Q: A tryptophan on one of the target's strands has several binder side chains gathered around it. What protein is this, and what are the sequences?

A: It is an NAD(P)-binding domain-containing protein from Nocardiopsis, possibly just one domain of it, paired with a 74-residue minibinder. All structures and binding outcomes here are computed predictions, not laboratory measurements.

Target: MTTLVIGALGATGRLVVEALAAAGSSVAAGVHHPRQVNASSDRGSEHRLFDLTWEAEEMEKAFSGVDTVVNAAAARDISQAARVDRDGVITAMSTAQRAGVTRWIQISMAGVDRPEVLPGFLLSAAEAKREADERLATTGMEWTVIRPPWLTDAPAGGRVVLNDAGAGSLSRADLAGVVTASLQEPATINRTFEVASGPLPINVALAQLL

Starting binder: MKISKKEKEEAKAILEELFKKGANPYAMAAAFNYQDAAAKEVAKKVKKGKKEGKTLEEIAEELKKEFSGSSSSQ

Predicted structure:
Amino acid sequence: MTTLVIGALGATGRLVVEALAAAGSSVAAGVHHPRQVNASSDRGSEHRLFDLTWEAEEMEKAFSGVDTVVNAAAARDISQAARVDRDGVITAMSTAQRAGVTRWIQISMAGVDRPEVLPGFLLSAAEAKREADERLATTGMEWTVIRPPWLTDAPAGGRVVLNDAGAGSLSRADLAGVVTASLQEPATINRTFEVASGPLPINVALAQLL
Amino acid sequence: MKISKKEKEEAKAILEELFKKGANPYAMAAAFNYQDAAAKEVAKKVKKGKKEGKTLEEIAEELKKEFSGSSSSQ
């Protein structure tokens, strides 16, 4: 049973791979360049070619042996948000389900469902992420949508708050902890939540989603 | 308008300051998710405002309004 992390070489994705491996998961790090595919000597992590701009047929091979996907990718260029963050992600979701993936964790962003408070130049990108988040519910997989706020590079604090009306920030290390804990917490199945730095241990906060 | 790498780095610092001063957290989360685009937009507004003779304080207030969502009323 293998967890594929899409966007694994990004700032968030690298920490997600590390946290999953430390928790004992078998991890495939999704990388988009052939030079990055060399097999890792690390038992809990291998590199696997994956590109959100591929057609479904190309993606299907990357889902071989995968039961869980964590999507930590985001388009680098906002002009590519519809192609990558919506269309690519939606294609990946449906392809993964057909290939036998049963669990999908989507790292999205706070505010995709609040267009009235977003700067105008960000509206179409936020809509792309919202559409992908909404499509996940129709796939039949067990899913979780995590909507973090402003992400920082602070060390892990291990404490969060859920659904606290646009609460401030979250470290990428704590986001990775939330991803790891979500895989172990049934209360997160088929749930969308915002998360930020806060007063509760991660496991306590996530259990309260029931 | 063309924005240099240095101007983008300065714009990122402005975005961080807007966050510290209580800009709308949903707007800041979205800007951080697309931070290169947000930095370019901020840099363009700073450059334009300086050419129009605006003070840095006036430019910052205009940016704060954009990141609060108050300008989006029908």
């Amino acid at each position: 049973m293998t967890t594929l992390v899409i966007g694994a070489l990004g700032a968030t994705g690298r920490l997600v791979v590390e946290a999953l491996a430390a928790a004992g998961s078998s991890v495939a790090a999704g990388v988009h360049h052939p030079r990055q595919v060399n097999a890792s000597s690390d038992r809990g992590s291998e590199h696997r070619l994956f590109d959100l701009t591929w057609e479904a047929e190309e993606m299907e091979k990357a889902f071989s042996g995968v039961d869980t996907v964590v999507n930590a990718a985001a388009a680098r260029d906002i002009s590519q948000a519809a192609r990558v963050d919506r269309d690519g992600v939606i294609t990946a979701m449906s392809t993964a389900q057909r290939a036998g993936v049963t669990r999908w964790i989507q790292i999205s962003m706070a505010g995709v469902d609040r267009p009235e408070v977003l700067p105008g130049f960000l509206l179409s990108a936020a809509e792309a992420k919202r559409e992908a988040d909404e499509r996940l519910a129709t796939t039949g997989m067990e899913w979780t949508v995590i909507r973090p706020p402003w992400l920082t590079d602070a060390p892990a604090g291990g404490r969060v708050v859920l659904n606290d009306a646009g609460a401030g920030s979250l470290s990428r290390a704590d986001l990775a902890g939330v991803v790891t804990a979500s895989l172990q917490e049934p209360a997160t199945i088929n749930r969308t939540f915002e998360v930020a730095s806060g007063p509760l241990p991660i496991n306590v906060a996530l259990a309260q989603l029931l | 308008m063309k924005i240099s790498k240095k101007e983008k780095e300065e714009a990122k610092a402005i975005l961080e300051e807007l966050f510290k001063k209580g800009a709308n957290p949903y707007a800041m989360a979205a800007a951080f998710n697309y931070q290169d685009a947000a930095a370019k937009e901020v840099a363009k507004k700073v450059k334009k405002g300086k050419k129009e003779g605006k003070t840095l304080e006036e430019i910052a207030e205009e940016l704060k309004k954009e990141f609060s969502g108050s300008s989006s009323s029908q």

Q: How does the binder sit at the start?

A: Its Glu16, Phe19, Met28 and Phe32 surround that tryptophan, target Trp150. Binder Tyr26 hydrogen-bonds to target Arg114 and Glu194, and binder Tyr34 to target Asp85. The third and fourth helices cover target Phe121. Each variant is compared with the working design, the best so far, and all mutations are in the binder.

Q: Is the Tyr26Trp and Ser72Leu variant predicted to be the better binder?

A: No, predicted worse. Tryptophan at 26, in the second helix, keeps most of the packing but loses the hydrogen bonds to target Arg114 and Glu194. The missing hydroxyl is the likely cause, since position 72, in the tail, has no lasting contact either way.

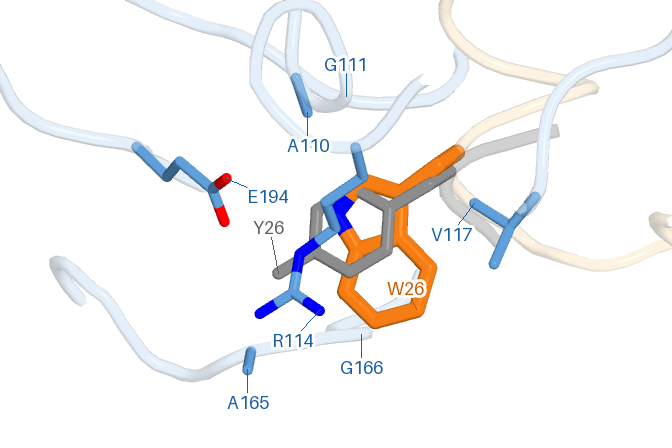
Tyr26Trp near target Arg114 and Glu194, with the old side chain gray, the new one orange and target residues blue. Each close-up shows one of several predicted models, with close polar atoms joined by dashes; the text counts only contacts that most of the models share.

Q: Does the binder bind the target better with Ala38Ser?

A: Yes, better in the prediction, and it enters the working design. Both residues rest against target Phe121 from the third helix. Serine adds a hydroxyl with little bulk, but no new contact explains the gain.

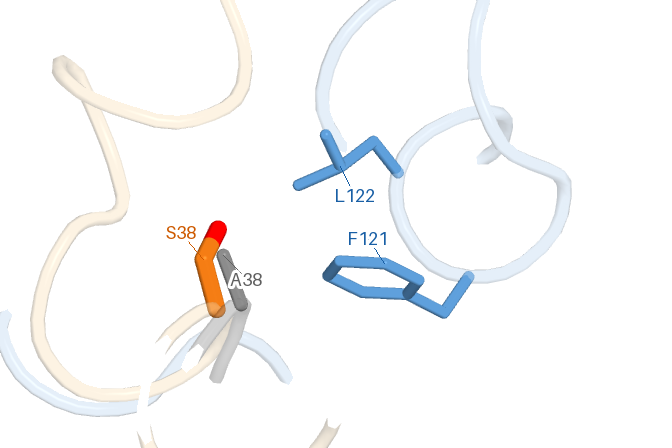
Ala38Ser beside target Phe121 and Leu122.

Q: Say whether Pro25Met with Ala31Lys raises predicted binding.

A: It doesn't; it lowers it sharply, and the binder has no reliable placement. Pro25 lies against target Gly166, and Ala31 grazes target Leu122. Losing a rigid proline at the start of the second helix could be responsible, as could putting a long, charged chain near a leucine.

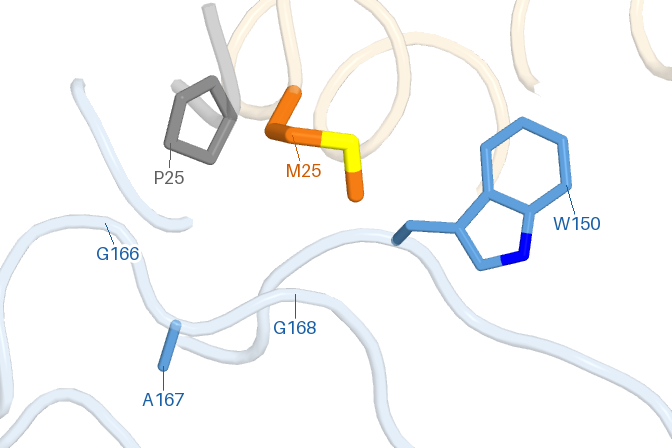
Pro25Met near target Gly166, Ala167 and Gly168.

Q: Is the variant with Phe19Tyr and Phe32Asn the better binder?

A: Yes, predicted better, and both are kept. Asn32 retains the contact with target Trp150, adds one with Leu151 and hydrogen-bonds to that residue's backbone, which phenylalanine's side chain cannot do. Tyr19, in the first helix, stays on target Trp150 but leaves Gly168. Binder Asn33 also gains a bond to the backbone of target Pro149. These bonds plausibly help, though neither mutation is tested alone.

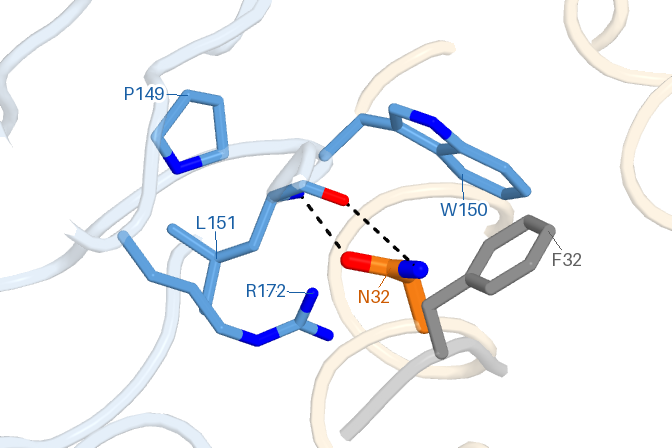
Phe32Asn with target Pro149, Trp150 and Leu151.

Q: Does the binder do better with Asn24Phe and Ala30Val?

A: No, it is predicted to bind far worse. The loop residue Asn24 touches target Val117, while phenylalanine there finds no steady partner. Ala30 rests on target Met109, and valine also reaches Gly111, Leu118 and Leu122. Yet binder Glu16 leaves target Trp150, and Asn33 loses its backbone bond. The branched valine may wedge the helix away, although Phe24 could share the blame.

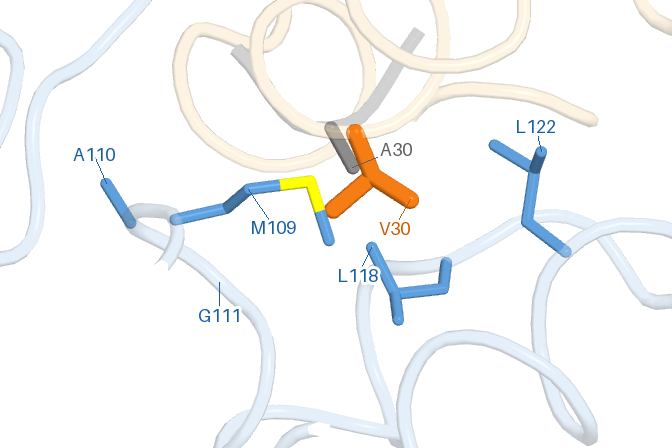
Ala30Val among target Met109, Gly111, Leu118 and Leu122.

Q: Say whether Ala27Pro with Glu41Ile raises binding.

A: It doesn't; predicted binding falls steeply, and the binder shifts. Position 27 moves from the edge of target Val117 and Pro119 toward Pro149 and Trp150. Binder Tyr26 comes off target Ala110 and Gly111, and binder Asn32 off Trp150. Ile41 touches target Phe121 just as glutamate does, so suspicion falls on proline, which may distort the second helix.

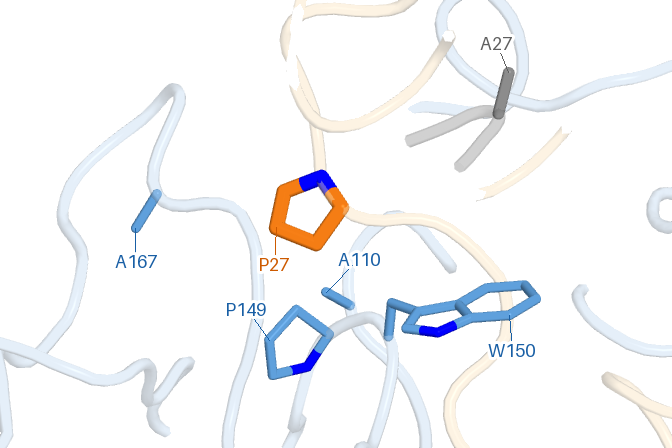
Ala27Pro near target Pro149 and Trp150, with the old binder laid onto the new pose.

Q: Is the Tyr26Asn and Lys40Gln variant predicted to bind better?

A: No, predicted worse. Asn26 touches only target Gly111 and appears too short to reach Arg114 and Glu194. Gln40 gives up just a glancing contact with target Arg76. As with tryptophan at 26, the loss of tyrosine's hydrogen bonds is the likelier explanation.

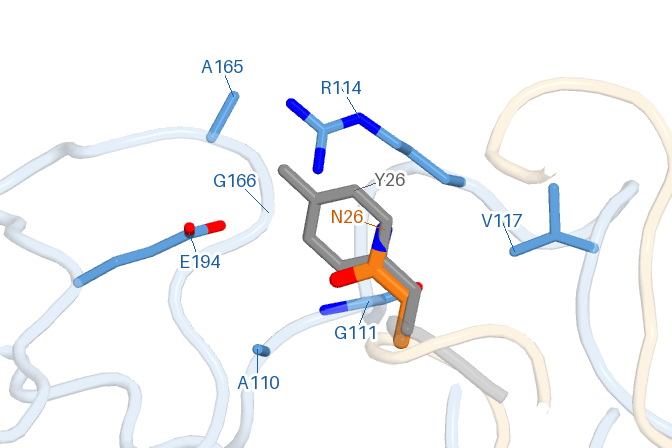
Tyr26Asn with target Gly111, Arg114 and Glu194.

Q: Does the binder bind better with Asn33Phe?

A: No, about the same in the prediction, so it is not adopted here. At the end of the second helix, the ring keeps target Met109 and adds Ala74, Ser108 and Lys129. The bond to the backbone of target Pro149 goes, and binder Tyr34 loses Lys129. The gains and losses seem to cancel.

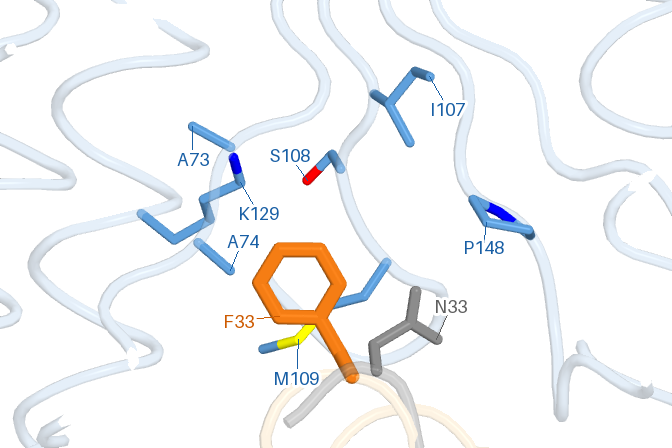
Asn33Phe among target Ala74, Ser108, Met109 and Lys129.

Q: Say whether Asn33Phe together with Ala60Lys raises predicted binding.

A: It does, and both join the working design. Phe33 makes the same contacts as it does alone, while binder Tyr34 gives up target Ala74 and Lys129. Position 60, in the fourth helix, has no steady target contact before or after. The comparison suggests that Lys60 matters, at least alongside Phe33, but the contacts don't show how.

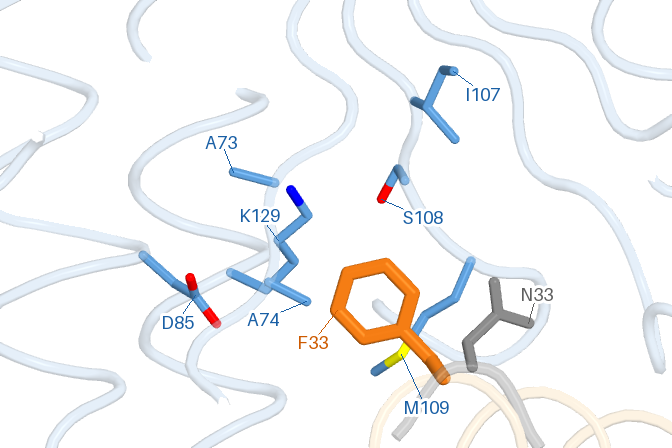
Asn33Phe, in the variant with Ala60Lys, beside target Ala74, Met109 and Lys129.

Q: Is the Tyr34Gln variant the better binder?

A: No, predicted far worse. From the loop after the second helix, tyrosine lies against target Ile78, Met109, Leu122 and Ala125. Glutamine keeps the hydrogen bond to target Asp85 but, of those four, touches only Ala125. A new salt bridge from binder Lys40 to target Asp77 does not compensate. This pocket apparently needs the ring's nonpolar bulk.

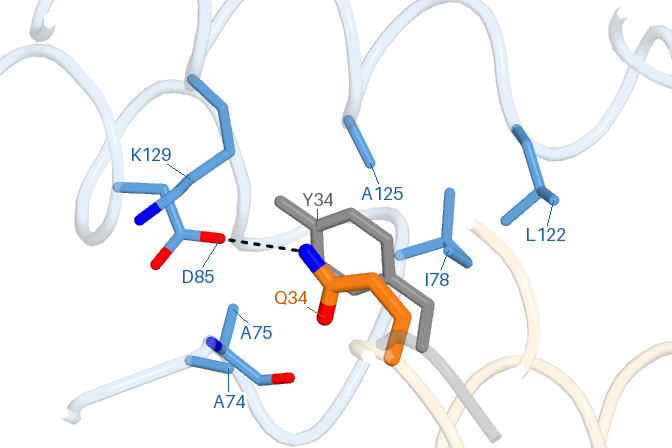
Tyr34Gln with target Ile78, Asp85, Leu122 and Ala125.

Q: Does the binder do better with Gln35Glu and Lys45Arg?

A: No, predicted binding is about the same. Both sit in the third helix without lasting target contacts, so the added negative charge and the exchange of positive residues have little to act on.

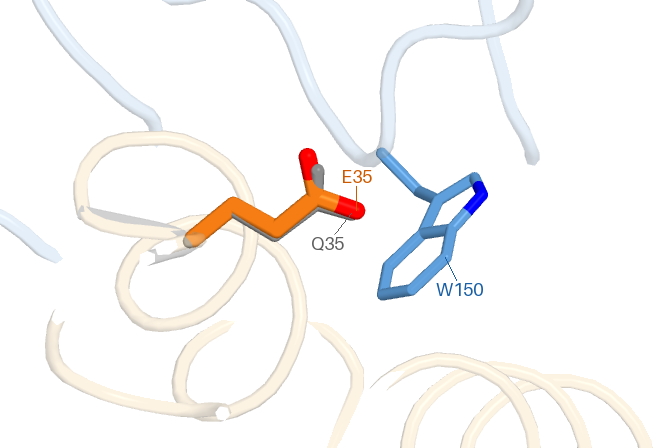
Gln35Glu, in the variant with Lys45Arg, near target Trp150.

Q: Say whether Ala13Lys with Gln35Glu raises binding.

A: It doesn't; predicted binding is flat. Lys13, in the first helix, stays clear of the target like the alanine it replaces, and Glu35 again finds no partner.

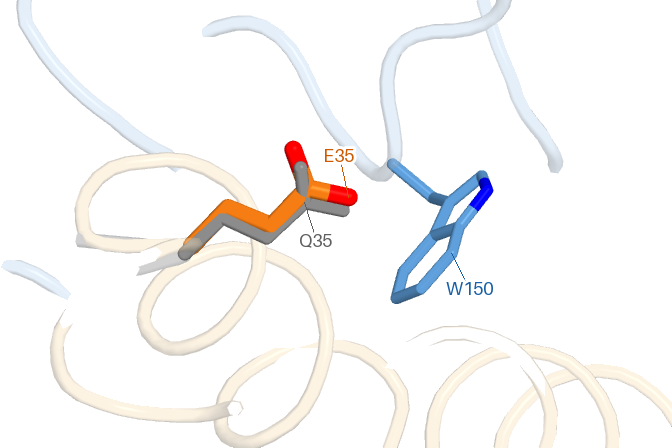
Gln35Glu, in the variant with Ala13Lys, near target Trp150.

Q: Is the variant with Ala29Arg and Tyr34Met predicted to be better?

A: No, predicted much worse. Arg29 keeps alanine's contacts with target Ala110 and Pro149, and adds a salt bridge to Glu194 and a bond to the backbone of Ala167. But Met34 abandons the tyrosine's pocket and target Asp85 for Ala74 and Ala75, and binder Tyr26 loses target Ala110 and Gly111. Given the glutamine result, losing Tyr34 probably costs heavily; arginine's own effect is unresolved.

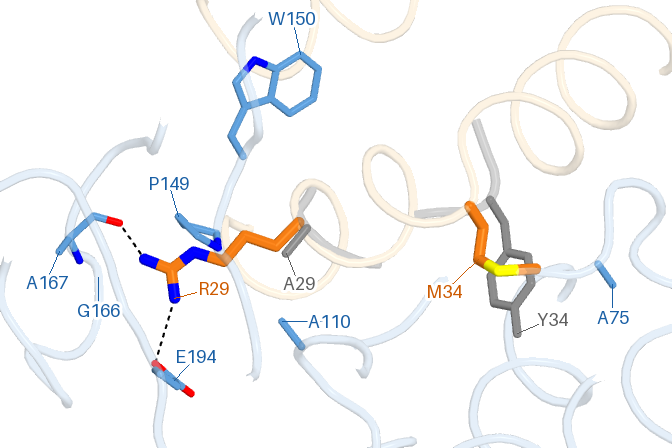
Tyr34Met and Ala29Arg with target Ala75, Ala110, Pro149, Ala167 and Glu194.

Q: Does the binder bind better with Gln35Glu and Ser70Glu?

A: No, the prediction is about the same. Glu35 brushes target Arg172, apparently too lightly for the opposite charges to help. Position 70, in the tail, stays off the target.

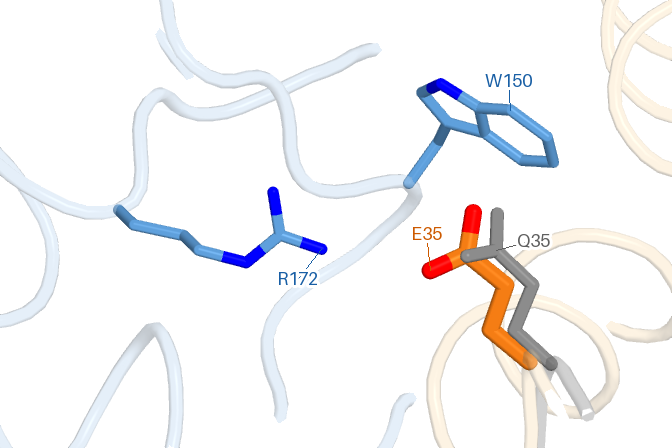
Gln35Glu, in the variant with Ser70Glu, near target Trp150 and Arg172.

Q: Say whether Leu15Ala with Ser38Phe raises binding.

A: It doesn't; it lowers predicted binding greatly. Ala15 loses leucine's faint contact with target Trp150, and Phe38 only skims target Phe121, where serine sits snugly. There may be room for only a small residue at 38, though trimming Leu15 could also loosen the binder's own fold.

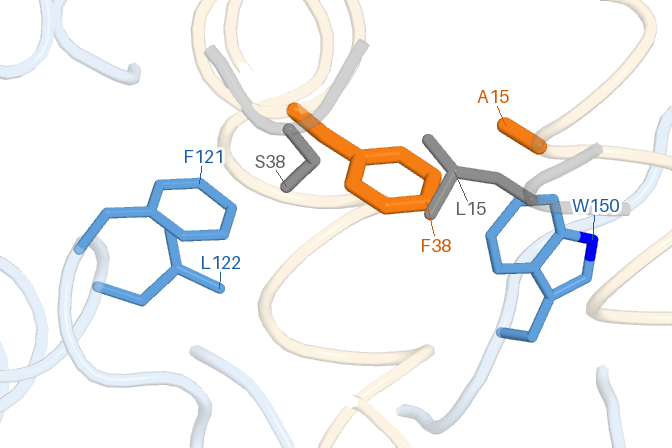
Ser38Phe and Leu15Ala with target Phe121, Leu122 and Trp150.

Q: Is the variant with Gln35Glu alone the better binder?

A: No, predicted comparable. Glutamine has no steady contact and glutamate merely grazes target Arg172, which fits the flat results of the paired versions.

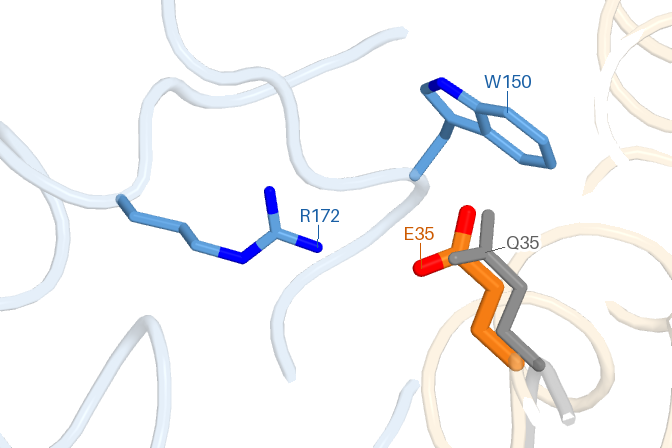
Gln35Glu near target Trp150 and Arg172.

Q: Does the binder do better with Ser4Thr and Gln35Glu?

A: No, it is expected to bind about equally. Position 4, in the opening loop, has no steady contact with either side chain, and this time neither does Glu35.

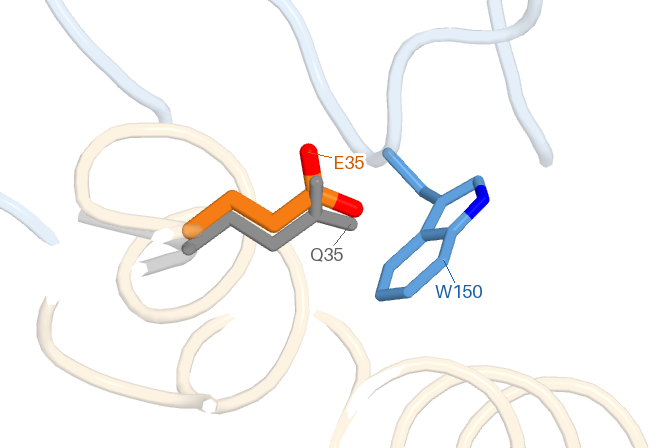
Gln35Glu, in the variant with Ser4Thr, near target Trp150.

Q: Say whether Ser4Thr alone raises binding.

A: It doesn't; predicted binding is level. Threonine adds only a methyl group, away from the interface.

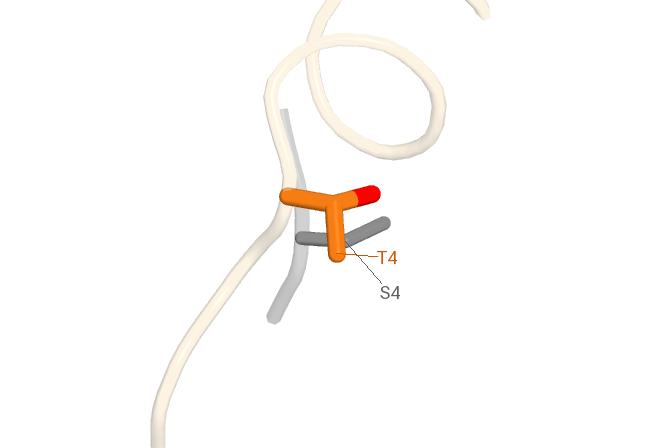
Ser4Thr, with no target residue close enough to be drawn.

Q: Which design is best overall?

A: The one carrying Phe19Tyr, Phe32Asn, Asn33Phe, Ala38Ser and Ala60Lys. It is predicted to bind far better than the start, with a confidently modelled interface. In this complex, binder Tyr19 also hydrogen-bonds to target Ser169 and the backbone of Gly168.

Final binder: MKISKKEKEEAKAILEELYKKGANPYAMAAANFYQDASAKEVAKKVKKGKKEGKTLEEIKEELKKEFSGSSSSQ

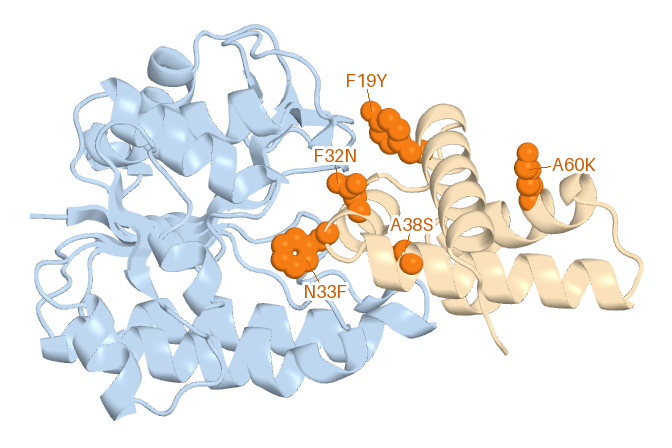
The whole final complex, with the target pale blue, the binder pale orange and side chains that differ from the start as orange spheres.

Q: What does this target want from a binder?

A: The predictions favor tyrosine at binder position 34, filling the nonpolar pocket while bonding to target Asp85, and at 26, reaching target Arg114 and Glu194. Around target Trp150, they favor the pairing of Tyr19 and Asn32, which combines packing with bonds to exposed backbone. Against target Phe121, a small residue at 38 does well, serine best among those tried. Phe33 is favored in company with Lys60, while the changes at 4, 13, 35, 45 and 70 make little difference.

They argue against replacing either tyrosine at 26 or 34. With less certainty, because these mutations come in pairs, they also disfavor replacing Asn24 or Pro25, proline at 27, and bulk at 30, 31 or 38. Extra contacts count for little when the ones anchoring the second helix are lost.